# Nanobody edits at an Fe-S oxidoreductase interface

Target, Fe-S oxidoreductase: MLSMKVIYNNIIPFPGFKAINMFGVLFVRKGCTMRETDINHEMIHTAQMKEMGYVLYYVWYLVEWLIKLAMLRDCHKAYRAVSFEREAYTYEPNLIYLDLRNKYAWREYIVKSKILKK

Starting nanobody, numbered sequentially along the chain: QVQLQESGGGLVQAGGSLKLSCTASGLVSRLNSMGWFRQIARKKREFVASINLRDGGINYLDSVKGRFIISRDDAKNTLYLQMNSLKPEDTAVYYCAATRLTIDVYDPEGWFYWGQGTQVTVSS

Backbone model:
């Protein structure tokens, strides 16, 4: 079981943002507080990236986000509706989730939020 | 989540020895590294020693190399710091720390779990 690599720095992400996950390496601005659930959220994304070969993750994310944006007409709602994000937000409180996670678990979240909303 | 409890601090004369203990409880199987930091009043926390729980790698602050020995008892989930040849400049609050992350061990940021600290005072 590999630990997530985290780099504390003053360069990335841009000021005003706390952290960015780049290809499974988490860059955090110095002085920003990371909660356990924040770290777990990003570790779930790293698992998604690894199983998709990284590049495909980013391509799928963008395409799905654009589709959800066209349907929902709201950038934040589209972000929250992306399957990767829905899995991550659902399980971020569960700190042992990654020990139990099945490969490609995000696919269960592709269905639009109508099911979750209803 | 992990709880850390230090013990073993106290007052000792220069040249003496102390052994600090830190017992970890909770979800300890997820930890990547454990270590010790110290804080002299009004100064930043300073890295002292660490042990990587996955590969056994050990790091020390240069000023404590050869005097301090970090070790761990896996069966008891207890981290130790044997402090020998103590000097007055070693006087500080010593903190046990742990992390699930792979980080720059010398930087206190990224060490996610911290004990309450134990005072070590070295009199001249």
């Amino acid at each position: 079981m590999l630990s997530m690599k985290v780099i504390y720095n003053n360069i990335i992400p841009f000021p005003g943002f706390k952290a960015i996950n780049m290809f499974g390496v988490l860059f955090v601005r110095k002085g920003c507080t990371m909660r356990e659930t924040d770290i777990n959220h990003e570790m779930i994304h790293t698992a998604q990236m690894k199983e998709m070969g990284y590049v495909l993750y980013y391509v799928w994310y963008l395409v799905e986000w654009l589709i959800k944006l066209a349907m929902l007409r709201d950038c934040h709602k589209a972000y929250r509706a992306v399957s990767f994000e829905r899995e991550a937000y659902t399980y971020e409180p569960n700190l042992i989730y990654l020990d139990l996670r099945n490969k490609y678990a995000w696919r269960e979240y592709i269905v639009k939020s109508k099911i979750l909303k209803k | 989540q992990v709880q850390l409890q230090e013990s073993g601090g106290g007052l000792v004369q220069a040249g003496g020895s102390l052994k600090l203990s830190c017992t970890a409880s909770g979800l300890v199987s997820r930890l990547n590294s454990m270590g010790w930091f110290r804080q002299i009043a009004r100064k930043k926390r300073e890295f002292v020693a660490s042990i990587n729980l996955r590969d056994g790698g050990i790091n020390y602050l240069d000023s404590v190399k050869g005097r301090f020995i970090i070790s761990r008892d896996d069966a008891k989930n207890t981290l130790y710091l044997q402090m020998n040849s103590l000097k007055p400049e070693d006087t500080a609050v010593y903190y046990c720390a742990a992390t699930r992350l792979t980080i720059d061990v010398y930087d206190p940021e990224g060490w996610f779990y911290w004990g309450q600290g134990t005072q070590v005072t070295v009199s001249s």

All structures and binding effects described here were predicted by computation, not measured.

## CDR3 and the target's N-terminal segment

What L27V+L101E+Y113L did, in essence, was reduce predicted binding. The mutant had no reliable pose. In the starting design, CDR1 Leu27 rested on target Ile96, CDR3 Leu101 on target Val6 and Ile39, and CDR3 Tyr113 hydrogen-bonded to target Glu36. Placing a charge against nonpolar side chains and removing the tyrosine hydroxyl may both have been costly. The starting design remained the parent.

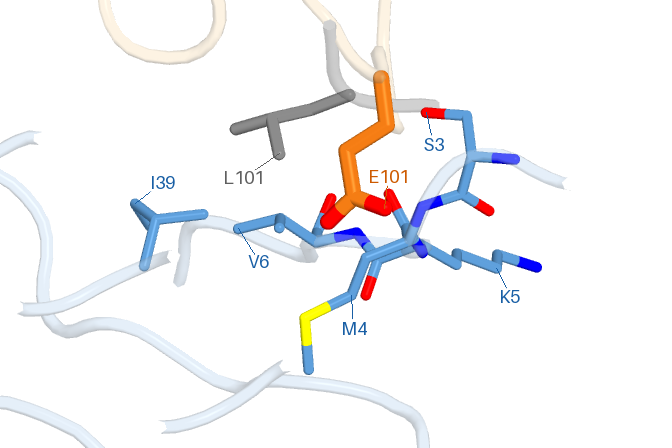
L101E overlaid on the parent's pose near target Val6 and Ile39, with the old side chain gray, the new one orange and target residues blue. Throughout, dashed lines are the polar contacts of just the one model drawn; a bond that most other predictions lack is treated as absent in the text.

In the model, N32Y+L101V+T102E rendered the binder stickier toward the target. CDR1 Tyr32 lay against target Ser3, as asparagine had, while Val101 kept target Val6 and exchanged Ile39 for Met4. CDR3 Glu102 preserved the backbone pairing with target Met4 and Val6, although both it and binder Arg100 lost their hydrogen bonding to Ser3. Its acidic side chain may have suited the adjacent target Lys5, but no salt bridge was seen. This mutant became the parent.

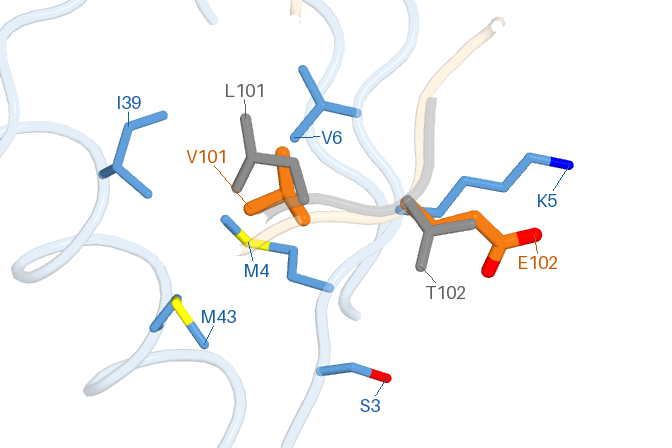
T102E and L101V beside target Ser3, Met4, Lys5 and Val6.

## The surface around target Lys30 and Glu36

With S29I+R54K+E109A on the binder, predicted affinity fell far below the parent's, and no dependable pose emerged. CDR1 Ser29 had only grazed the target, and CDR2 Arg54 had leaned on target Met1. CDR3 Glu109 had packed against target Tyr8 and Lys30 and hydrogen-bonded to the Gly31 backbone, a bond that an alanine side chain cannot make.

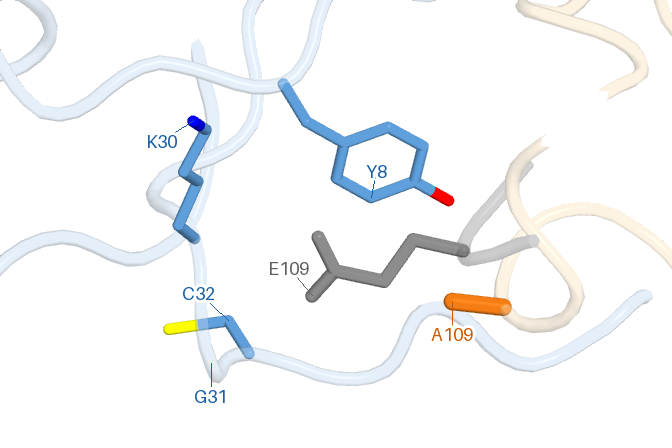
E109A near target Tyr8, Lys30 and Gly31.

The effect of E109N+F112S+Y113N was a large reduction in predicted binding. The complex could not be modelled with confidence. Besides shortening Glu109, the edits removed CDR3 Phe112 from target Met34, Arg35 and Glu36, and Tyr113 from Glu36. Small polar side chains probably could not cover the same surface as these rings.

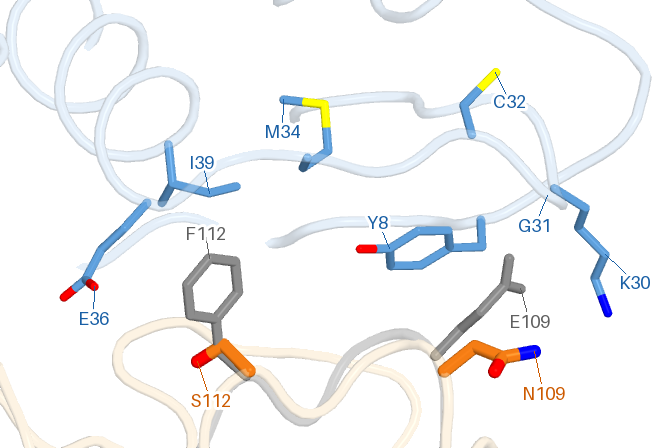
E109N and F112S overlaid on the parent's pose near target Tyr8, Lys30, Met34 and Glu36.

L27I+S29M+F112V rendered the binder much less sticky in the prediction. Its placement was uncertain. The parent's Leu27 had contacted target Leu95 and Ile96, and Phe112 the stretch from target Met34 to Glu36. All the replacements were hydrophobic, so shape or reach may have been at fault, with valine perhaps too short to stand in for the ring.

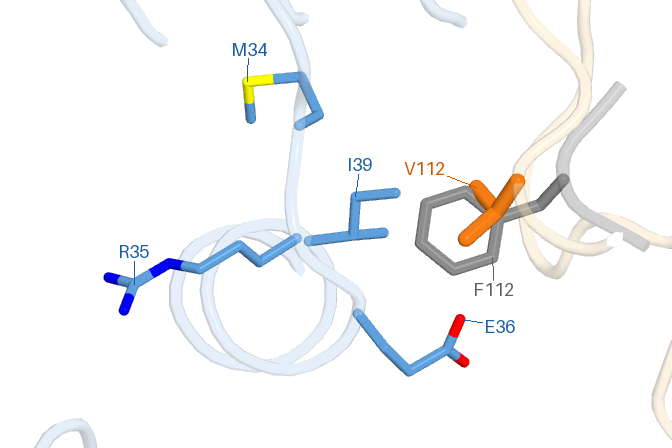
F112V beside target Met34, Arg35, Glu36 and Ile39.

For R54W+E109H+Y113N, computed affinity decreased sharply relative to the parent. No credible pose was obtained. Tryptophan replaced the arginine beside target Met1, histidine removed the negative charge near target Lys30, and asparagine probably lacked the reach of Tyr113 toward target Glu36. Their separate effects were unresolved, and the parent was retained.

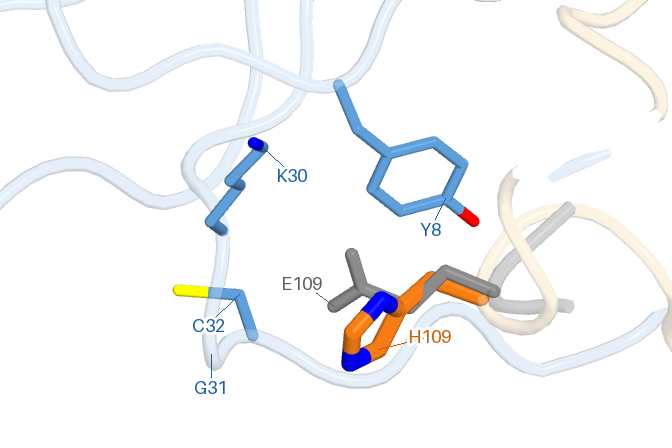
E109H near target Tyr8, Lys30 and Gly31.

## CDR1 and the centre of CDR3

What L27Y+R30M+R54N did was boost predicted binding. Tyr27 kept the packing on target Leu95 and Ile96 and added a hydrogen bond to Asp99. CDR1 Met30 only brushed the target, giving up arginine's salt bridge to Asp99 and hydrogen bond to the Leu2 backbone, while Asn54 made no lasting contact. However, CDR3 Arg100 now hydrogen-bonded to target Asn40 and packed on Met43, which may have outweighed those losses. All three edits were carried forward.

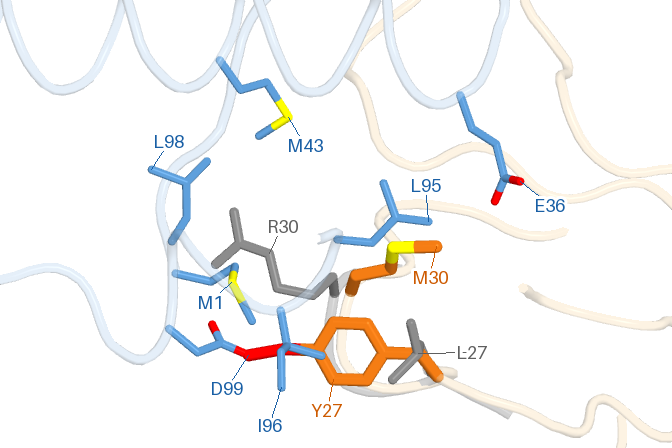
R30M and L27Y near target Met1, Leu95, Ile96 and Asp99.

In the model, V101F+E102D+G110Y left the binder far less sticky. No well-defined pose was found. The parent's Val101 had sat on target Val6, and CDR3 Gly110 had just reached target Tyr8, so rings at these positions may have caused crowding. Asp102 kept the charge beside target Lys5 on a shorter side chain, and its own effect could not be separated.

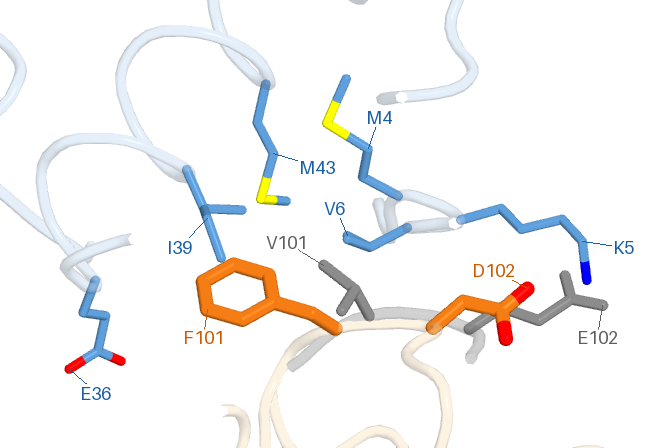
V101F and E102D near target Met4, Lys5, Val6 and Ile39.

With Y27L+M30I on the binder, predicted affinity rose above the parent's. The restored Leu27 kept target Leu95 but gave up Ile96 and the hydrogen bond to Asp99. Ile30 packed on Leu95, which methionine had only skimmed, and binder Arg100 gained a hydrogen bond to that residue's backbone. A compact hydrophobic cluster around Leu95 was a plausible reason for the gain. This mutant became the parent.

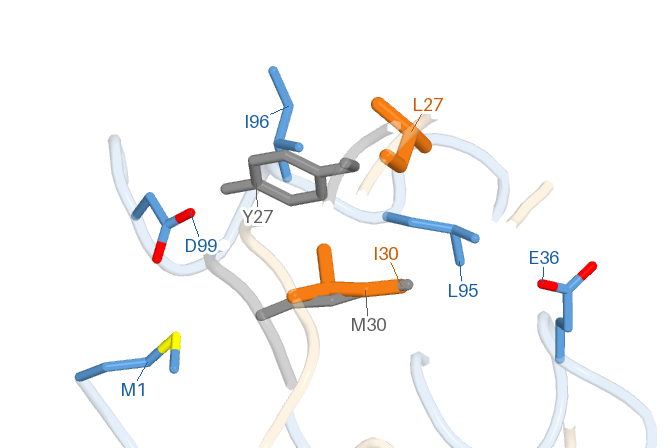
Y27L and M30I beside target Leu95, Ile96 and Asp99.

The effect of I30R+Y32N+E102I was to cut predicted binding substantially. Arg30 regained its salt bridge to target Asp99 and hydrogen-bonded to the Leu95 backbone, Asn32 hydrogen-bonded to target Ser3, and Ile102 kept the backbone pairing. Yet binder Arg100 lost target Asn40, Met43 and Leu95. The two arginines may have competed for the same region, offsetting the new polar contacts.

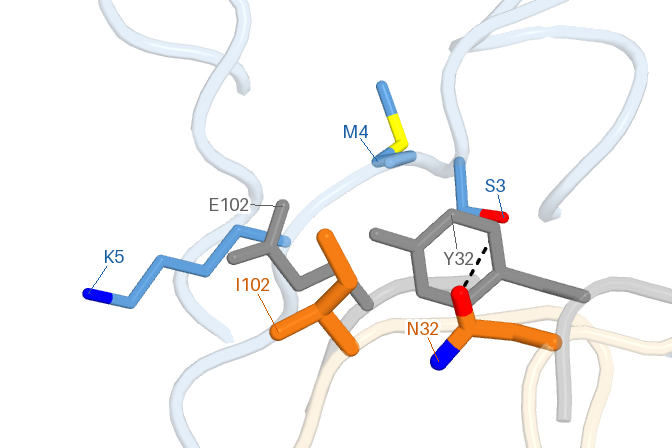
E102I and Y32N beside target Ser3, Met4 and Lys5.

V28I+I30S+Y32H rendered the binder far less sticky in the prediction. CDR1 position 28 had no persistent target contact with either side chain. Ser30 lost the packing on target Leu95, and His32 only grazed target Ser3. Binder Arg100 again left target Asn40, Met43 and Leu95, this time forming a salt bridge with Glu36. This suggested that a nonpolar residue at position 30 helped to keep Arg100 in place.

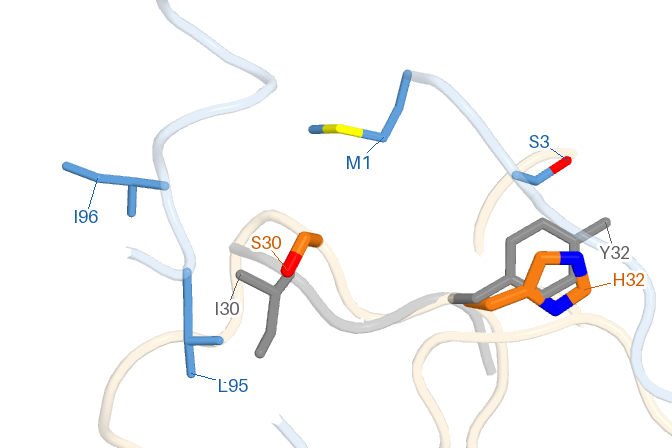
I30S and Y32H near target Met1, Ser3 and Leu95.

## CDR3 near target Tyr8 and Met34

For Y32L+G110A+F112W, computed affinity decreased relative to the parent. Ala110 packed on target Tyr8, Trp112 hydrogen-bonded to Tyr8 and reached Ile39, and binder Val101 and Glu102 picked up target Met4 and Ser3, respectively. Against this, position 112 left target Met34, Glu109 lost its packing on target Lys30, and Leu32 scarcely met Ser3. The new contacts apparently did not compensate.

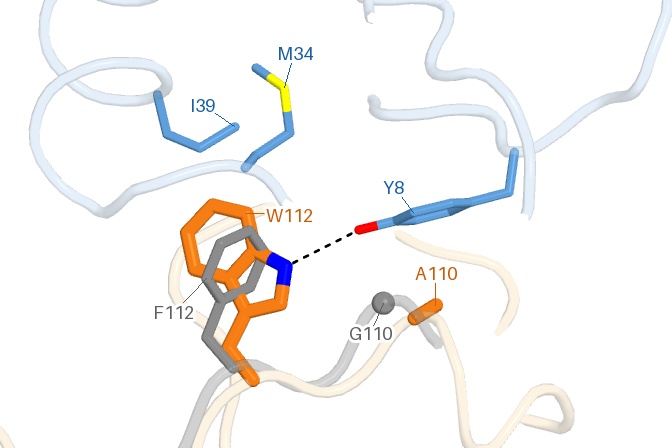
F112W and G110A near target Tyr8, Met34 and Ile39.

What I103V+G110L+F112V did was greatly reduce predicted binding. The pose was unreliable. CDR3 Ile103 had only skimmed target Val6, so trimming it removed little direct contact. Leucine may have been too bulky where Gly110 approached target Tyr8, and valine too small to replace Phe112 on target Met34.

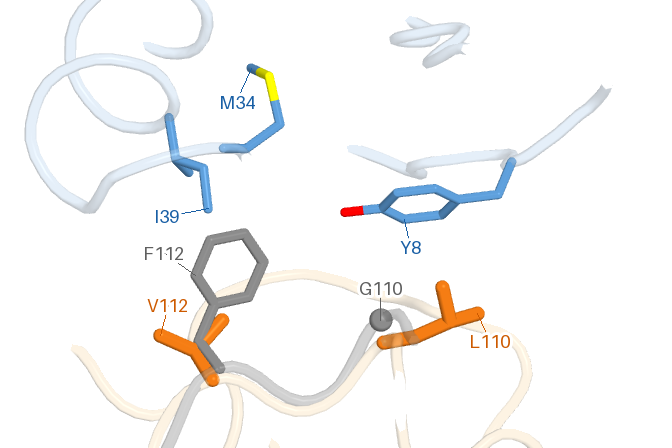
F112V and G110L near target Tyr8, Met34 and Ile39.

In the model, V101L+D107N+F112H made the binder much less sticky. Leu101 regained target Ile39 alongside Val6, and the backbone of binder Gly110 hydrogen-bonded to target Tyr8. His112 moved from target Met34 to Arg35, Glu36 and Ile39, while CDR3 Asn107 lost the faint contact that aspartate had made with target Lys30. Losing the Met34 packing and a negative charge may have mattered, but the contacts did not explain so large a drop.

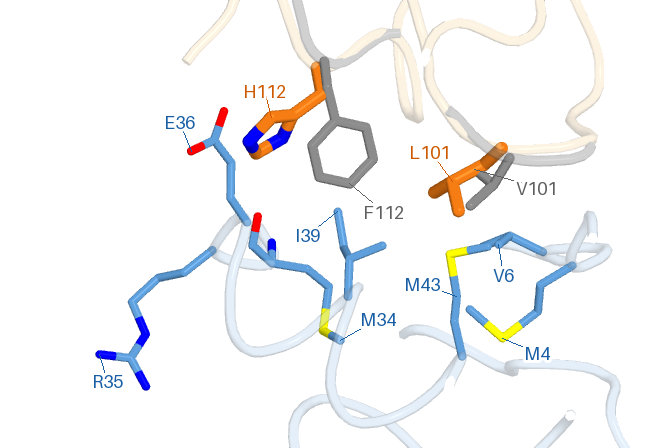
F112H and V101L near target Val6, Met34, Glu36 and Ile39.

With N54I+G110M+F112M on the binder, predicted affinity fell steeply from the parent's, and no trustworthy pose remained. Asn54 had made no regular target contact. Methionine added bulk at position 110 beside target Tyr8, and at 112 replaced the flat ring on target Met34 with a flexible chain. Either change could have disturbed the fit of CDR3.

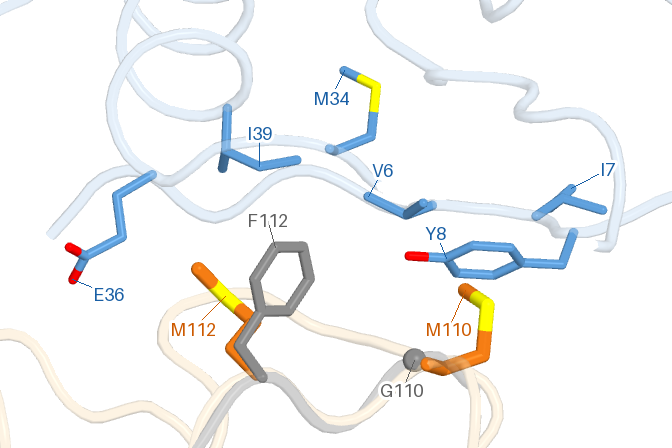
F112M and G110M overlaid on the parent's pose near target Tyr8, Met34 and Ile39.

## CDR3 along target Ser3 to Val6

The effect of L27Y+E102K was to lower predicted binding. Tyr27 packed on target Leu95, as leucine had, without recovering its earlier hydrogen bond to Asp99. Lys102 kept the backbone pairing and added packing and a hydrogen bond to target Ser3. It also placed a positive charge beside target Lys5, a possible source of repulsion.

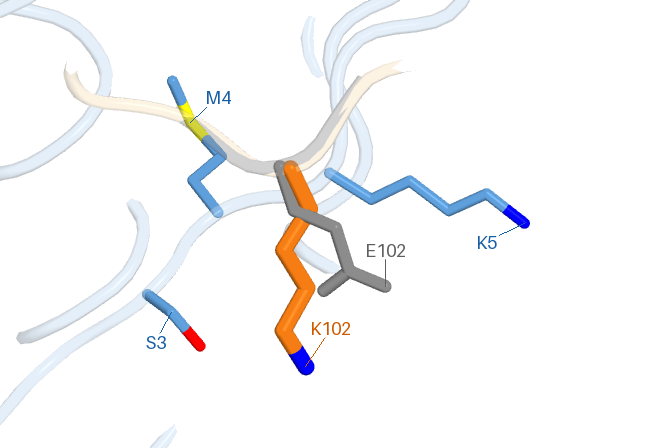
E102K beside target Ser3, Met4 and Lys5.

V101M+I103W+Y113H rendered the binder far less sticky in the prediction. Its position on the target was poorly defined. Val101 and, marginally, Ile103 had contacted target Val6, where larger side chains may not have fitted. Histidine may also have been too short to reproduce the hydrogen bond from Tyr113 to target Glu36.

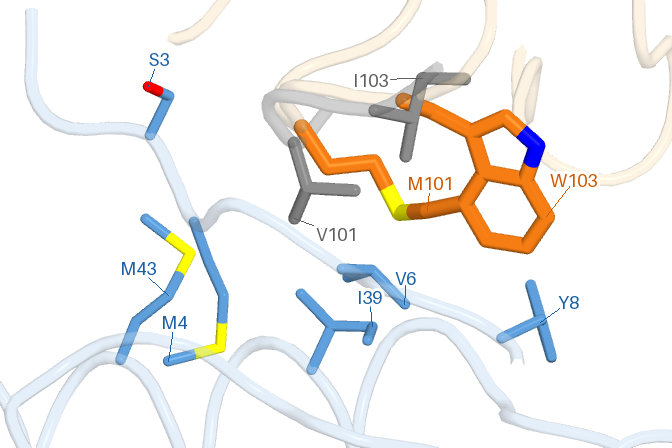
V101M and I103W near target Met4, Val6, Tyr8 and Ile39.

For R100H+E102Y, computed affinity decreased greatly relative to the parent. No convincing pose was found. Arg100 had linked target Asn40, Met43 and the Leu95 backbone, a span that the shorter histidine was unlikely to cover. Tyr102 also put a bulky neutral ring where glutamate had lain against target Lys5. The parent was retained.

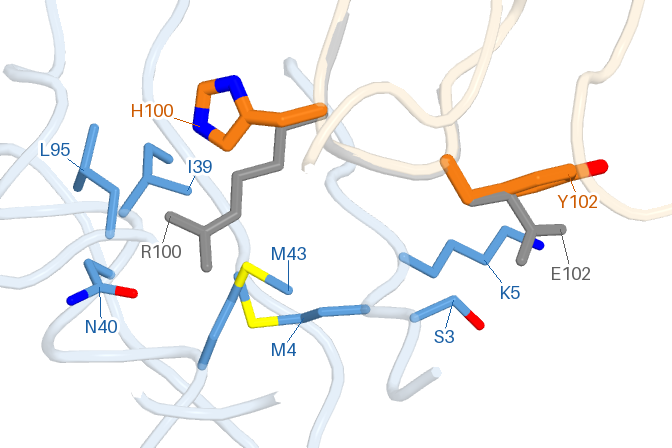
R100H and E102Y overlaid on the parent's pose near target Lys5, Asn40, Met43 and Leu95.

## The resulting design

The best design was the parent produced by Y27L+M30I, which differed from the start by R30I+N32Y+R54N+L101V+T102E. It had a confidently modelled interface and was predicted to bind far better than the starting nanobody.

Final sequence: QVQLQESGGGLVQAGGSLKLSCTASGLVSILYSMGWFRQIARKKREFVASINLNDGGINYLDSVKGRFIISRDDAKNTLYLQMNSLKPEDTAVYYCAATRVEIDVYDPEGWFYWGQGTQVTVSS

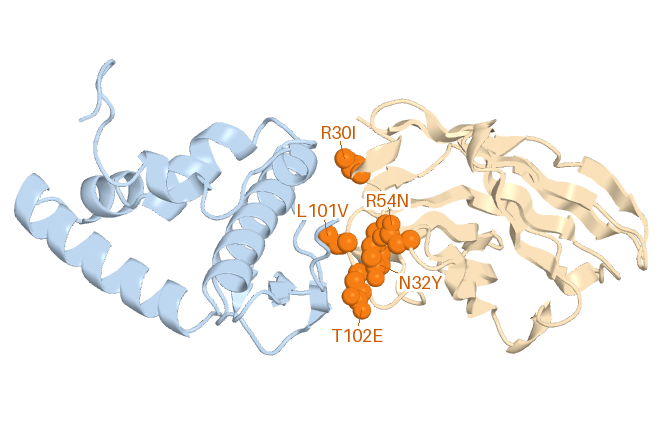
The final complex, with the target pale blue, the binder pale orange and side chains that differ from the start as orange spheres.

## What this target wants from a binder

Because edits were always combined, the preferences at single positions remained inferences. The predictions favored an interface carried mainly by CDR3, with the backbone of binder position 102 paired to target Met4 and Val6. They favored glutamate there beside target Lys5, a compact valine at 101 on target Val6, and a long arginine at 100 reaching target Asn40, Met43 and Leu95. Further along the loop, they favored acidic Glu109 at target Tyr8, Lys30 and Gly31, Phe112 on target Met34, and Tyr113 hydrogen-bonded to target Glu36.

In CDR1, the predictions favored aliphatic Leu27 and Ile30 around target Leu95, which framework Gln1 also contacted, and Tyr32 against target Ser3. CDR2 position 54 needed no direct contact.

The predictions disfavored mutants that replaced binder Arg100, Glu109, Phe112 or Tyr113, added a side chain at Gly110, enlarged Val101, put lysine at 102, or exchanged Ile30 for a polar residue. Extra hydrogen bonds and salt bridges were not favored when they came at the expense of the packing on target Leu95 and Met34 or the contacts of binder Arg100.